Q: The target is a DUF5133 domain-containing protein from Streptomycetaceae, possibly just one domain of it: MLMAHPVVLKNLIAQYEALCVLHAEEGSETVRQRMDDVAYTLCVSTGTRDLDTALAAARQQLPGARPEDGSLLTA

The binder is a nanobody, numbered sequentially, and it starts as: QLQLVESGGGLVQAGGSLRLSCTASGSGGNMGWFRQGPGKEREFVAYIFYFTGGTYYADSVKGRFTISRDNAKNTLYLQMNSLKSEDTAVYYCAANRDGYGYLEVWGKGTRVTVSS

Where does it sit?

A: On a helical surface that includes target Glu17, Cys20, Val21 and Ala24, along with Arg32 and the stretch from Leu51 to Arg59. All structures and binding outcomes here are computed predictions, not laboratory measurements.

Q: Binder Tyr56 rests against target Val21. What does Y56T do?

A: The candidate ranks lower and has no reliable pose. Threonine may be too short to reach the valine.

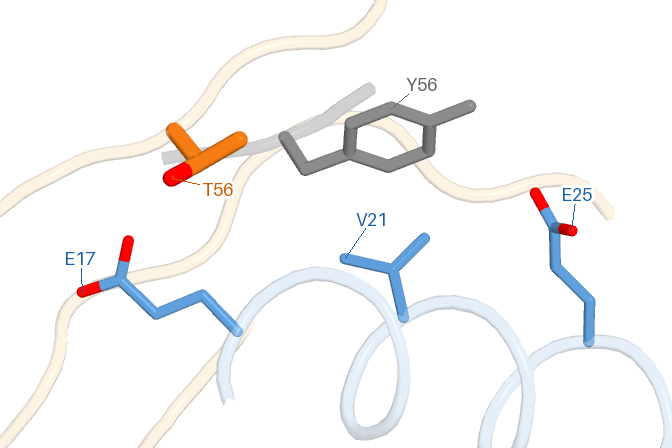
Y56T near target Glu17, Val21 and Glu25, with the old side chain gray, the new one orange and target residues blue. The close-ups each come from a single predicted structure, whose polar contacts are dashed; a bond that most other predictions lack is treated as absent in the text.

Q: And Y47V, where the tyrosine lies against target Cys20 and Ala24?

A: It ranks worse, and its placement is uncertain. A small, branched valine probably covers less of this helix.

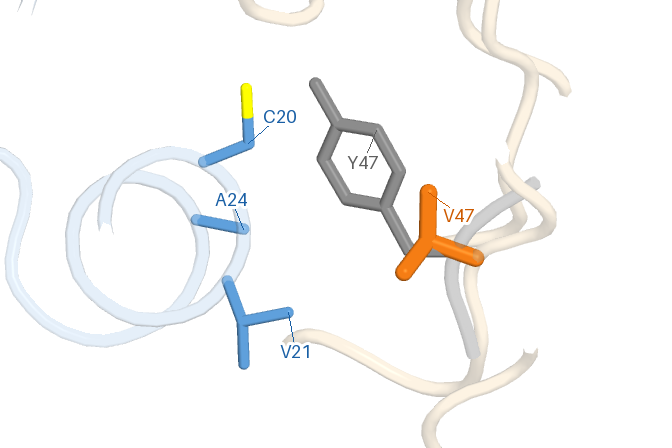
Y47V beside target Cys20, Val21 and Ala24.

Q: What about N30V, F49W, G99A and Y102A together?

A: Binder Phe49 covers target Glu17, Cys20 and Val21, while Tyr102 meets target Arg32 and Met35 and hydrogen-bonds to Asp36. Binder Asn30 and Gly99 only graze the surface. The set is predicted to be severely damaging. No clear pose emerges, and no single replacement can be blamed.

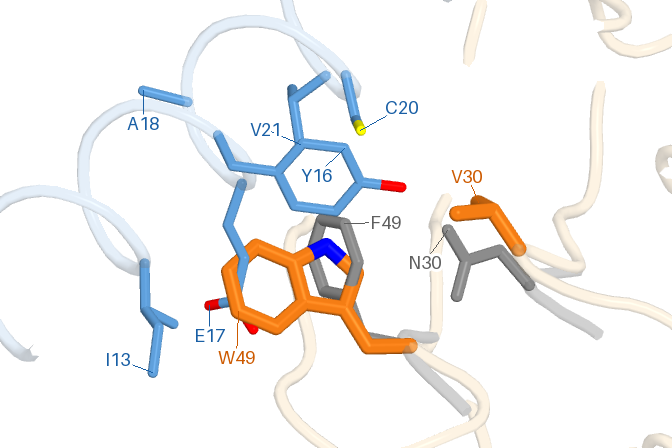
F49W and N30V laid onto the earlier pose, near target Tyr16, Glu17, Cys20 and Val21.

Q: Binder Leu103 has no steady contact. How does L103D fare?

A: It is predicted to be tolerated, but the start remains the working design. The aspartate makes no lasting contact either. Binder Tyr100 gains target Ala39, while Tyr47 loses its packing and Tyr102 leaves target Met35, changes that may offset each other.

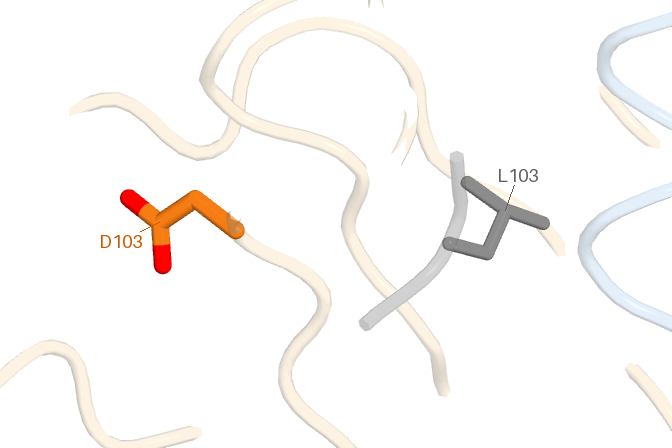
L103D, with the old binder laid onto the new pose and no target residue close enough to draw.

Q: Suppose T52K, G99V, Y100F and Y102H are combined?

A: Binder Thr52 hydrogen-bonds to target Glu17, and Tyr102 to target Asp36, while Gly99 and Tyr100 brush target Leu51. This candidate ranks lower and cannot be placed reliably. Disturbing those hydrogen bonds is one possible cause.

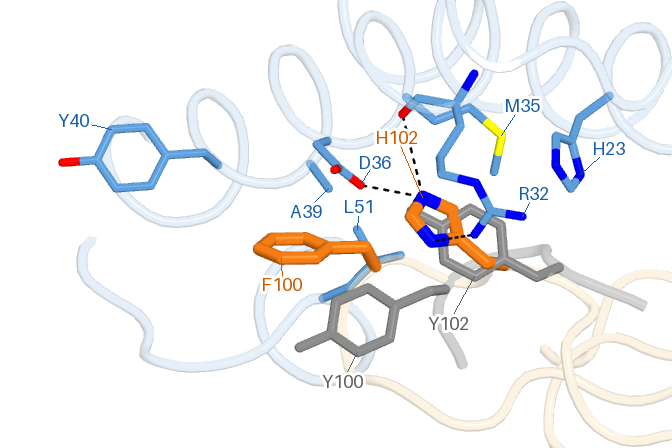
Y102H and Y100F near target Arg32, Met35, Asp36 and Leu51.

Q: What happens with N96D, at a binder asparagine with no steady target partner?

A: It is expected to enhance affinity greatly, and this becomes the working design. Asp96 only grazes target Tyr16, but the pose shifts. Backbone hydrogen bonds now link binder Tyr100 to target Arg32 and binder Gly101 to target His23. Tyr100 also reaches target Ala39, while Tyr47 loses its packing and Tyr102 leaves target Met35. The benefit looks indirect, perhaps through the shape of the binder loop that follows Asp96.

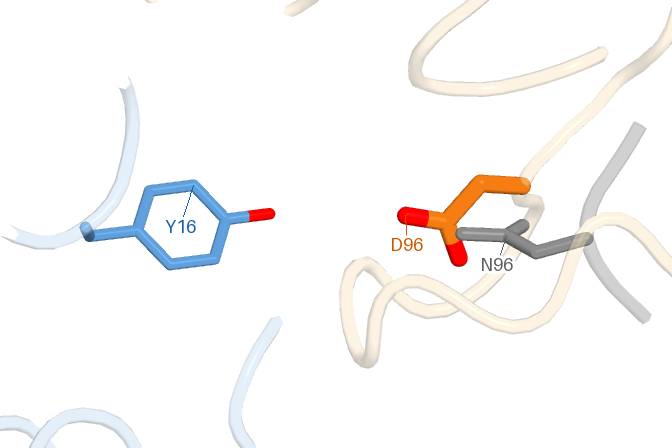
N96D beside target Tyr16.

Q: From there, what do F49N, D98R, G99E and Y100W do?

A: Binder Phe49 now spans target Tyr16, Glu17, Cys20 and Val21. Asp98 skims target Leu51 and Asp52, Gly99 has a backbone hydrogen bond to target Tyr16, and Tyr100 engages target Arg32, Ala39 and Leu51. The candidate ranks far worse, with no dependable pose. It may disrupt both the aromatic packing and the loop's fit.

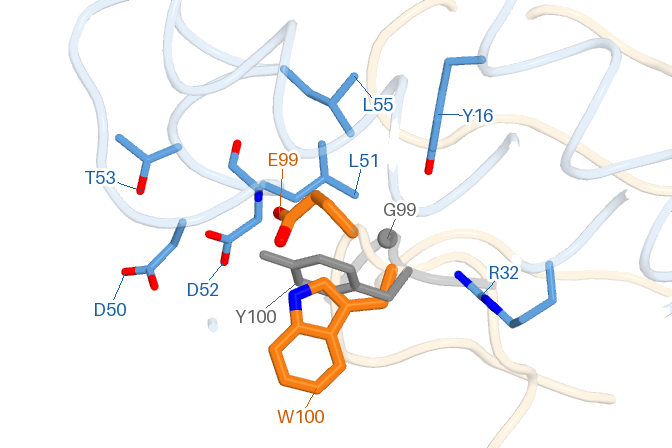
Y100W and G99E laid onto the earlier pose, near target Tyr16, Arg32, Leu51 and Asp52.

Q: And F49H alone, on that patch around target Cys20 and Val21?

A: A large drop in affinity is expected, and the binder's position is unresolved. Histidine keeps a ring, but is probably too small and polar for this spot.

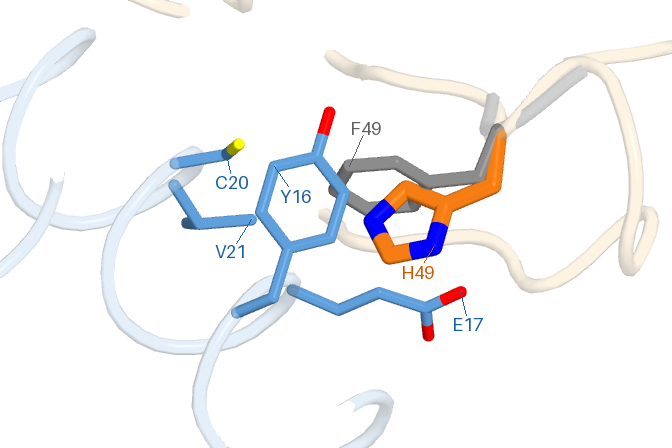
F49H laid onto the earlier pose, against target Tyr16, Glu17, Cys20 and Val21.

Q: How about S27K, F49K, Y56L and Y102R?

A: Binder Ser27 has no steady contact, and Phe49 covers its usual patch. Tyr56 hydrogen-bonds to target Glu17 and touches Val21, and Tyr102 bonds to target Arg32. Together the replacements rank far lower, without a credible pose. Lost rings could contribute, as could a positive charge facing target Arg32.

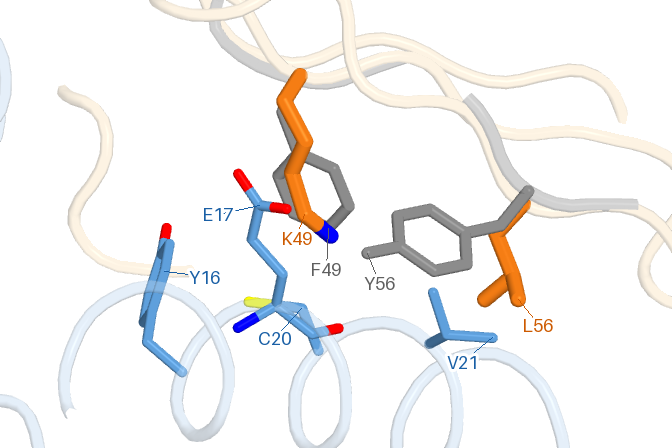
F49K and Y56L laid onto the earlier pose, near target Tyr16, Glu17, Cys20 and Val21.

Q: Binder Tyr50 makes no consistent contact. What comes of Y50M?

A: It is predicted to be damaging. Methionine finds no partner either, but the pose moves. Binder Tyr47 regains packing, Phe49 leaves target Tyr16, and the backbone bonds to target Arg32 and His23 disappear. Position 50 may therefore influence how the binder sits.

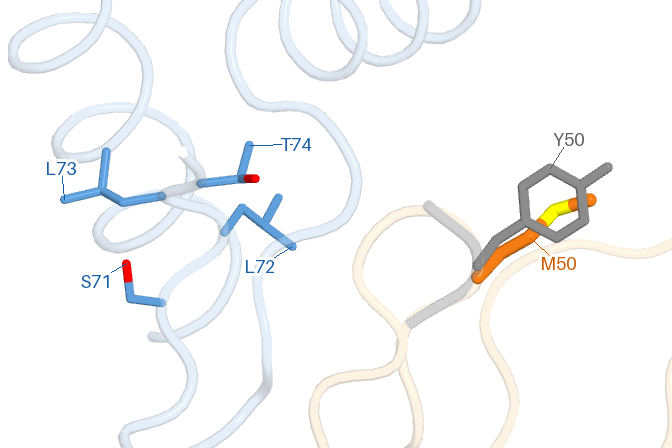
Y50M with target Ser71, Leu72, Leu73 and Thr74.

Q: What about Y100R? The tyrosine lies on target Ala39 and Leu51, with hydrogen bonds to Arg32 and the Leu51 backbone.

A: This candidate ranks worse. In a shifted pose, arginine keeps only the packing on target Leu51, and binder Tyr56 stops leaning on target Glu17. The lost contacts plausibly explain the decline.

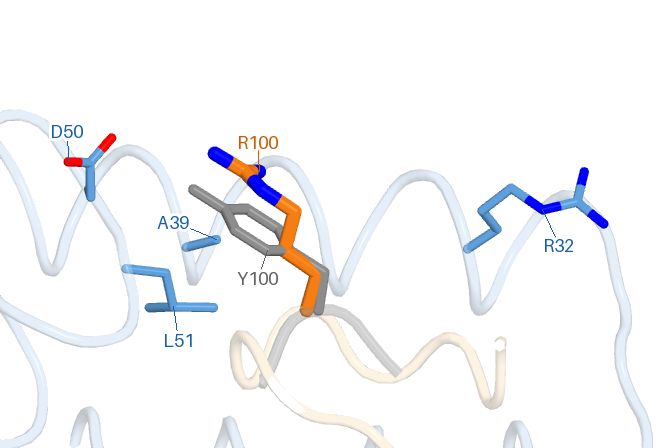
Y100R among target Arg32, Ala39, Asp50 and Leu51.

Q: F49Y adds a hydroxyl to the ring covering target Tyr16, Glu17, Cys20 and Val21. What follows?

A: It ranks far worse, and no trustworthy pose remains. The site may lack room for the hydroxyl, or bury it without a partner.

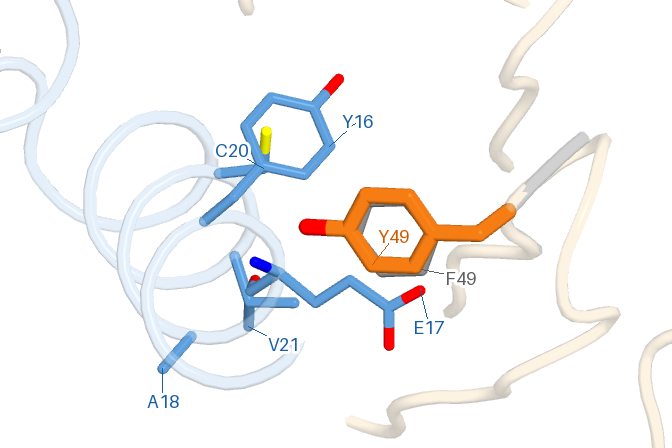
F49Y laid onto the earlier pose, near target Tyr16, Glu17, Ala18, Cys20 and Val21.

Q: What do Y50K, F51Y, Y100R and Y102D do as a group?

A: Binder Phe51 lies on target Asp52, Leu55 and Ala56, with a backbone bond to Arg59. Binder Tyr50 has no steady partner, while Tyr100 and Tyr102 both bond to target Arg32. The group is predicted to be advantageous and enters the working design.

The pose shifts, and Tyr51 keeps the old contacts while adding a hydrogen bond to target Asp52, which Lys50 just reaches. Asp102 forms a salt bridge with target Arg32 and bonds to His23. Arg100 pairs with target Asp36, though it sits near the like charge of target Arg32. Binder Tyr47 gains target Val21, and Gly101 loses its bond. Better polar pairing is a likely reason, but no replacement earns the credit alone.

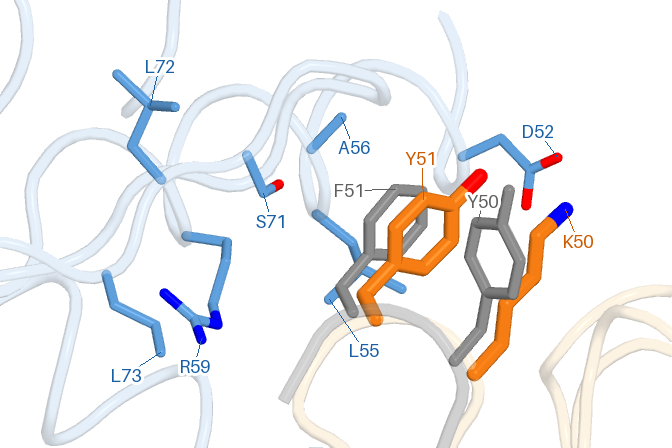
F51Y and Y50K near target Asp52, Leu55, Ala56 and Arg59.

Q: And Y51K, replacing the ring that now meets target Asp52, Leu55, Ala56 and Arg59?

A: It is expected to reduce affinity sharply. Lysine still touches target Asp52 and Leu55, but loses Ala56 and the hydrogen bonds, although binder Gly101 regains target His23. An opposite charge near the aspartate apparently cannot substitute for the ring.

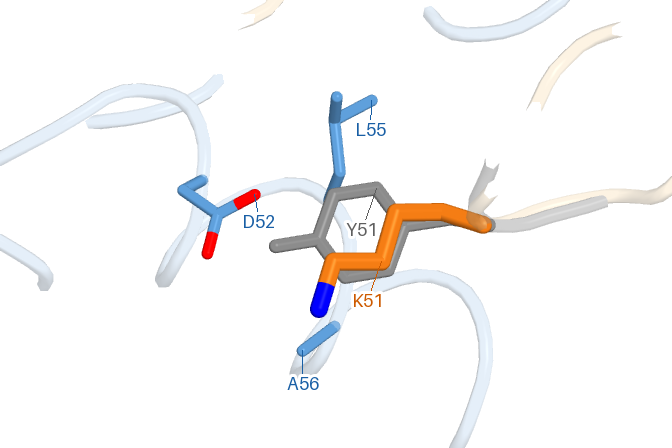
Y51K beside target Asp52, Leu55 and Ala56.

Q: Binder Arg100 pairs with target Asp36 and touches Arg32, Met35 and Leu51. What if R100Y restores the tyrosine?

A: The ranking is essentially unchanged, so Arg100 stays. Tyrosine makes a backbone bond to target Arg32 and rests on Ala39 and Leu51, while binder Tyr47 leaves target Val21. This suggests that the group's gain comes from somewhere among its other replacements.

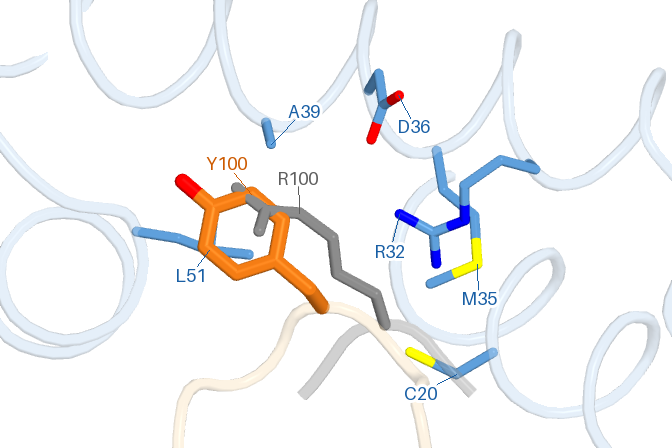
R100Y among target Arg32, Met35, Asp36, Ala39 and Leu51.

Q: How does F49R fare, given that the phenylalanine touches target Glu17 as well as Tyr16, Cys20 and Val21?

A: It ranks far lower, with no settled pose. Any attraction to the glutamate seems unable to repay the loss of nonpolar packing.

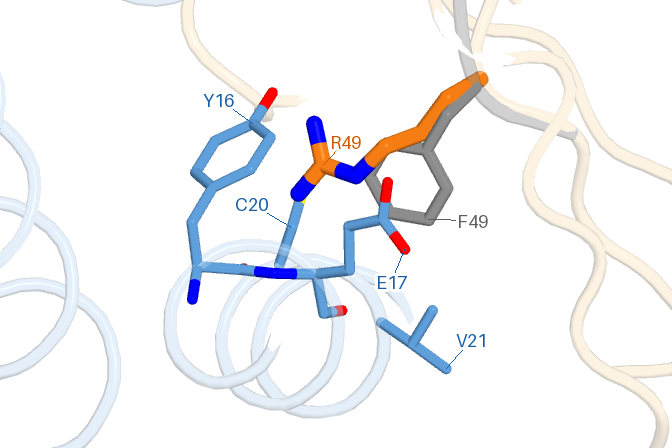
F49R laid onto the earlier pose, against target Tyr16, Glu17, Cys20 and Val21.

Q: And T52R, where threonine touches and hydrogen-bonds to target Glu17?

A: That is predicted to be highly damaging, and the placement becomes unclear. Despite its complementary charge, arginine may be too long for a space that suits threonine.

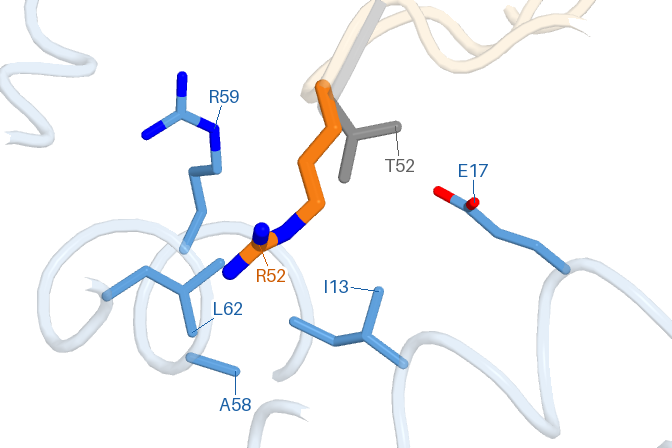
T52R laid onto the earlier pose, near target Ile13, Glu17, Arg59 and Leu62.

Q: What about Y47F, Y51T, T52S and D102N?

A: Binder Tyr47 covers target Cys20, Val21 and Ala24, and Tyr51 sits around target Leu55. Thr52 bonds to target Glu17, and Asp102 to target His23 and Arg32. The candidate ranks far worse and lacks a reliable pose. Losing the Tyr51 ring and the Asp102 salt bridge could both matter, but their effects cannot be separated.

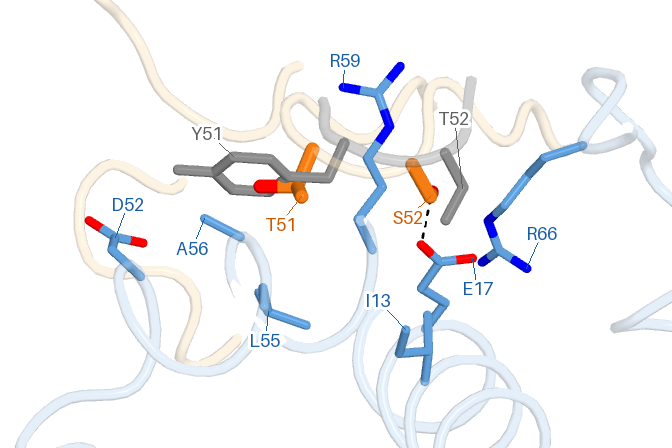
Y51T and T52S near target Glu17, Asp52, Leu55, Ala56 and Arg59.

Q: Binder Gly54 has no steady contact. What does G54N do?

A: It ranks higher and joins the working design. Asparagine lies against target Glu17 and hydrogen-bonds to it. The amide probably helps by giving that carboxylate another partner alongside binder Thr52 and Tyr56.

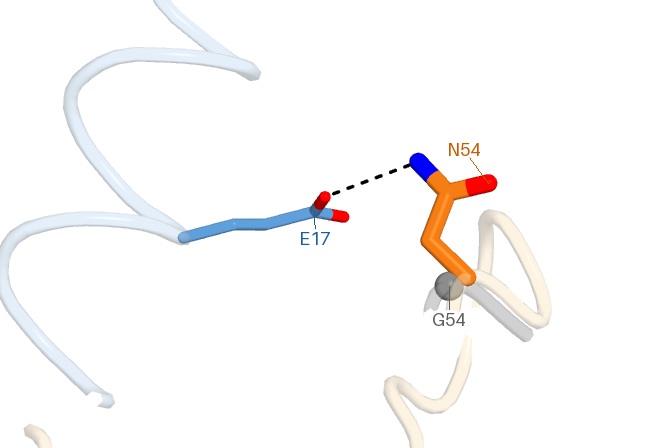
G54N beside target Glu17.

Q: Which design ranks best overall?

A: The one carrying Y50K, F51Y, G54N, N96D, Y100R and Y102D. It ranks far better than the start, and its interface is predicted with confidence: QLQLVESGGGLVQAGGSLRLSCTASGSGGNMGWFRQGPGKEREFVAYIFKYTGNTYYADSVKGRFTISRDNAKNTLYLQMNSLKSEDTAVYYCAADRDGRGDLEVWGKGTRVTVSS

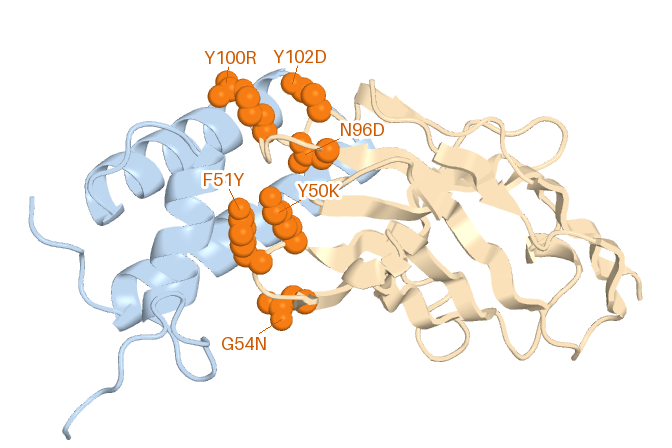
The whole final complex, with the target pale blue, the binder pale orange and side chains that differ from the start as orange spheres.

Q: So what does this target want from a binder?

A: The predictions favor two aromatic anchors. One is binder Phe49 on target Tyr16, Glu17, Cys20 and Val21, where histidine, arginine and even tyrosine rank far lower. The other is a ring at binder position 51, tyrosine in the best design, over target Asp52, Leu55 and Ala56. Binder Phe34, Phe44, Tyr47 and Tyr56 extend the cover around target Val21 and Ala24, and shrinking either tyrosine is disfavored.

Around these rings, the predictions favor neutral hydrogen-bonding side chains at binder positions 52, 54 and 56, all facing target Glu17. The best design also has salt bridges from Lys50 to target Asp52 and from Asp102 to target Arg32, though neither is tested alone. Binder Asp96 appears to help indirectly, and position 100 accepts arginine or tyrosine once the accompanying replacements are present. Avoid long, positive side chains at binder positions 49, 51 and 52, even though acidic target residues lie close by.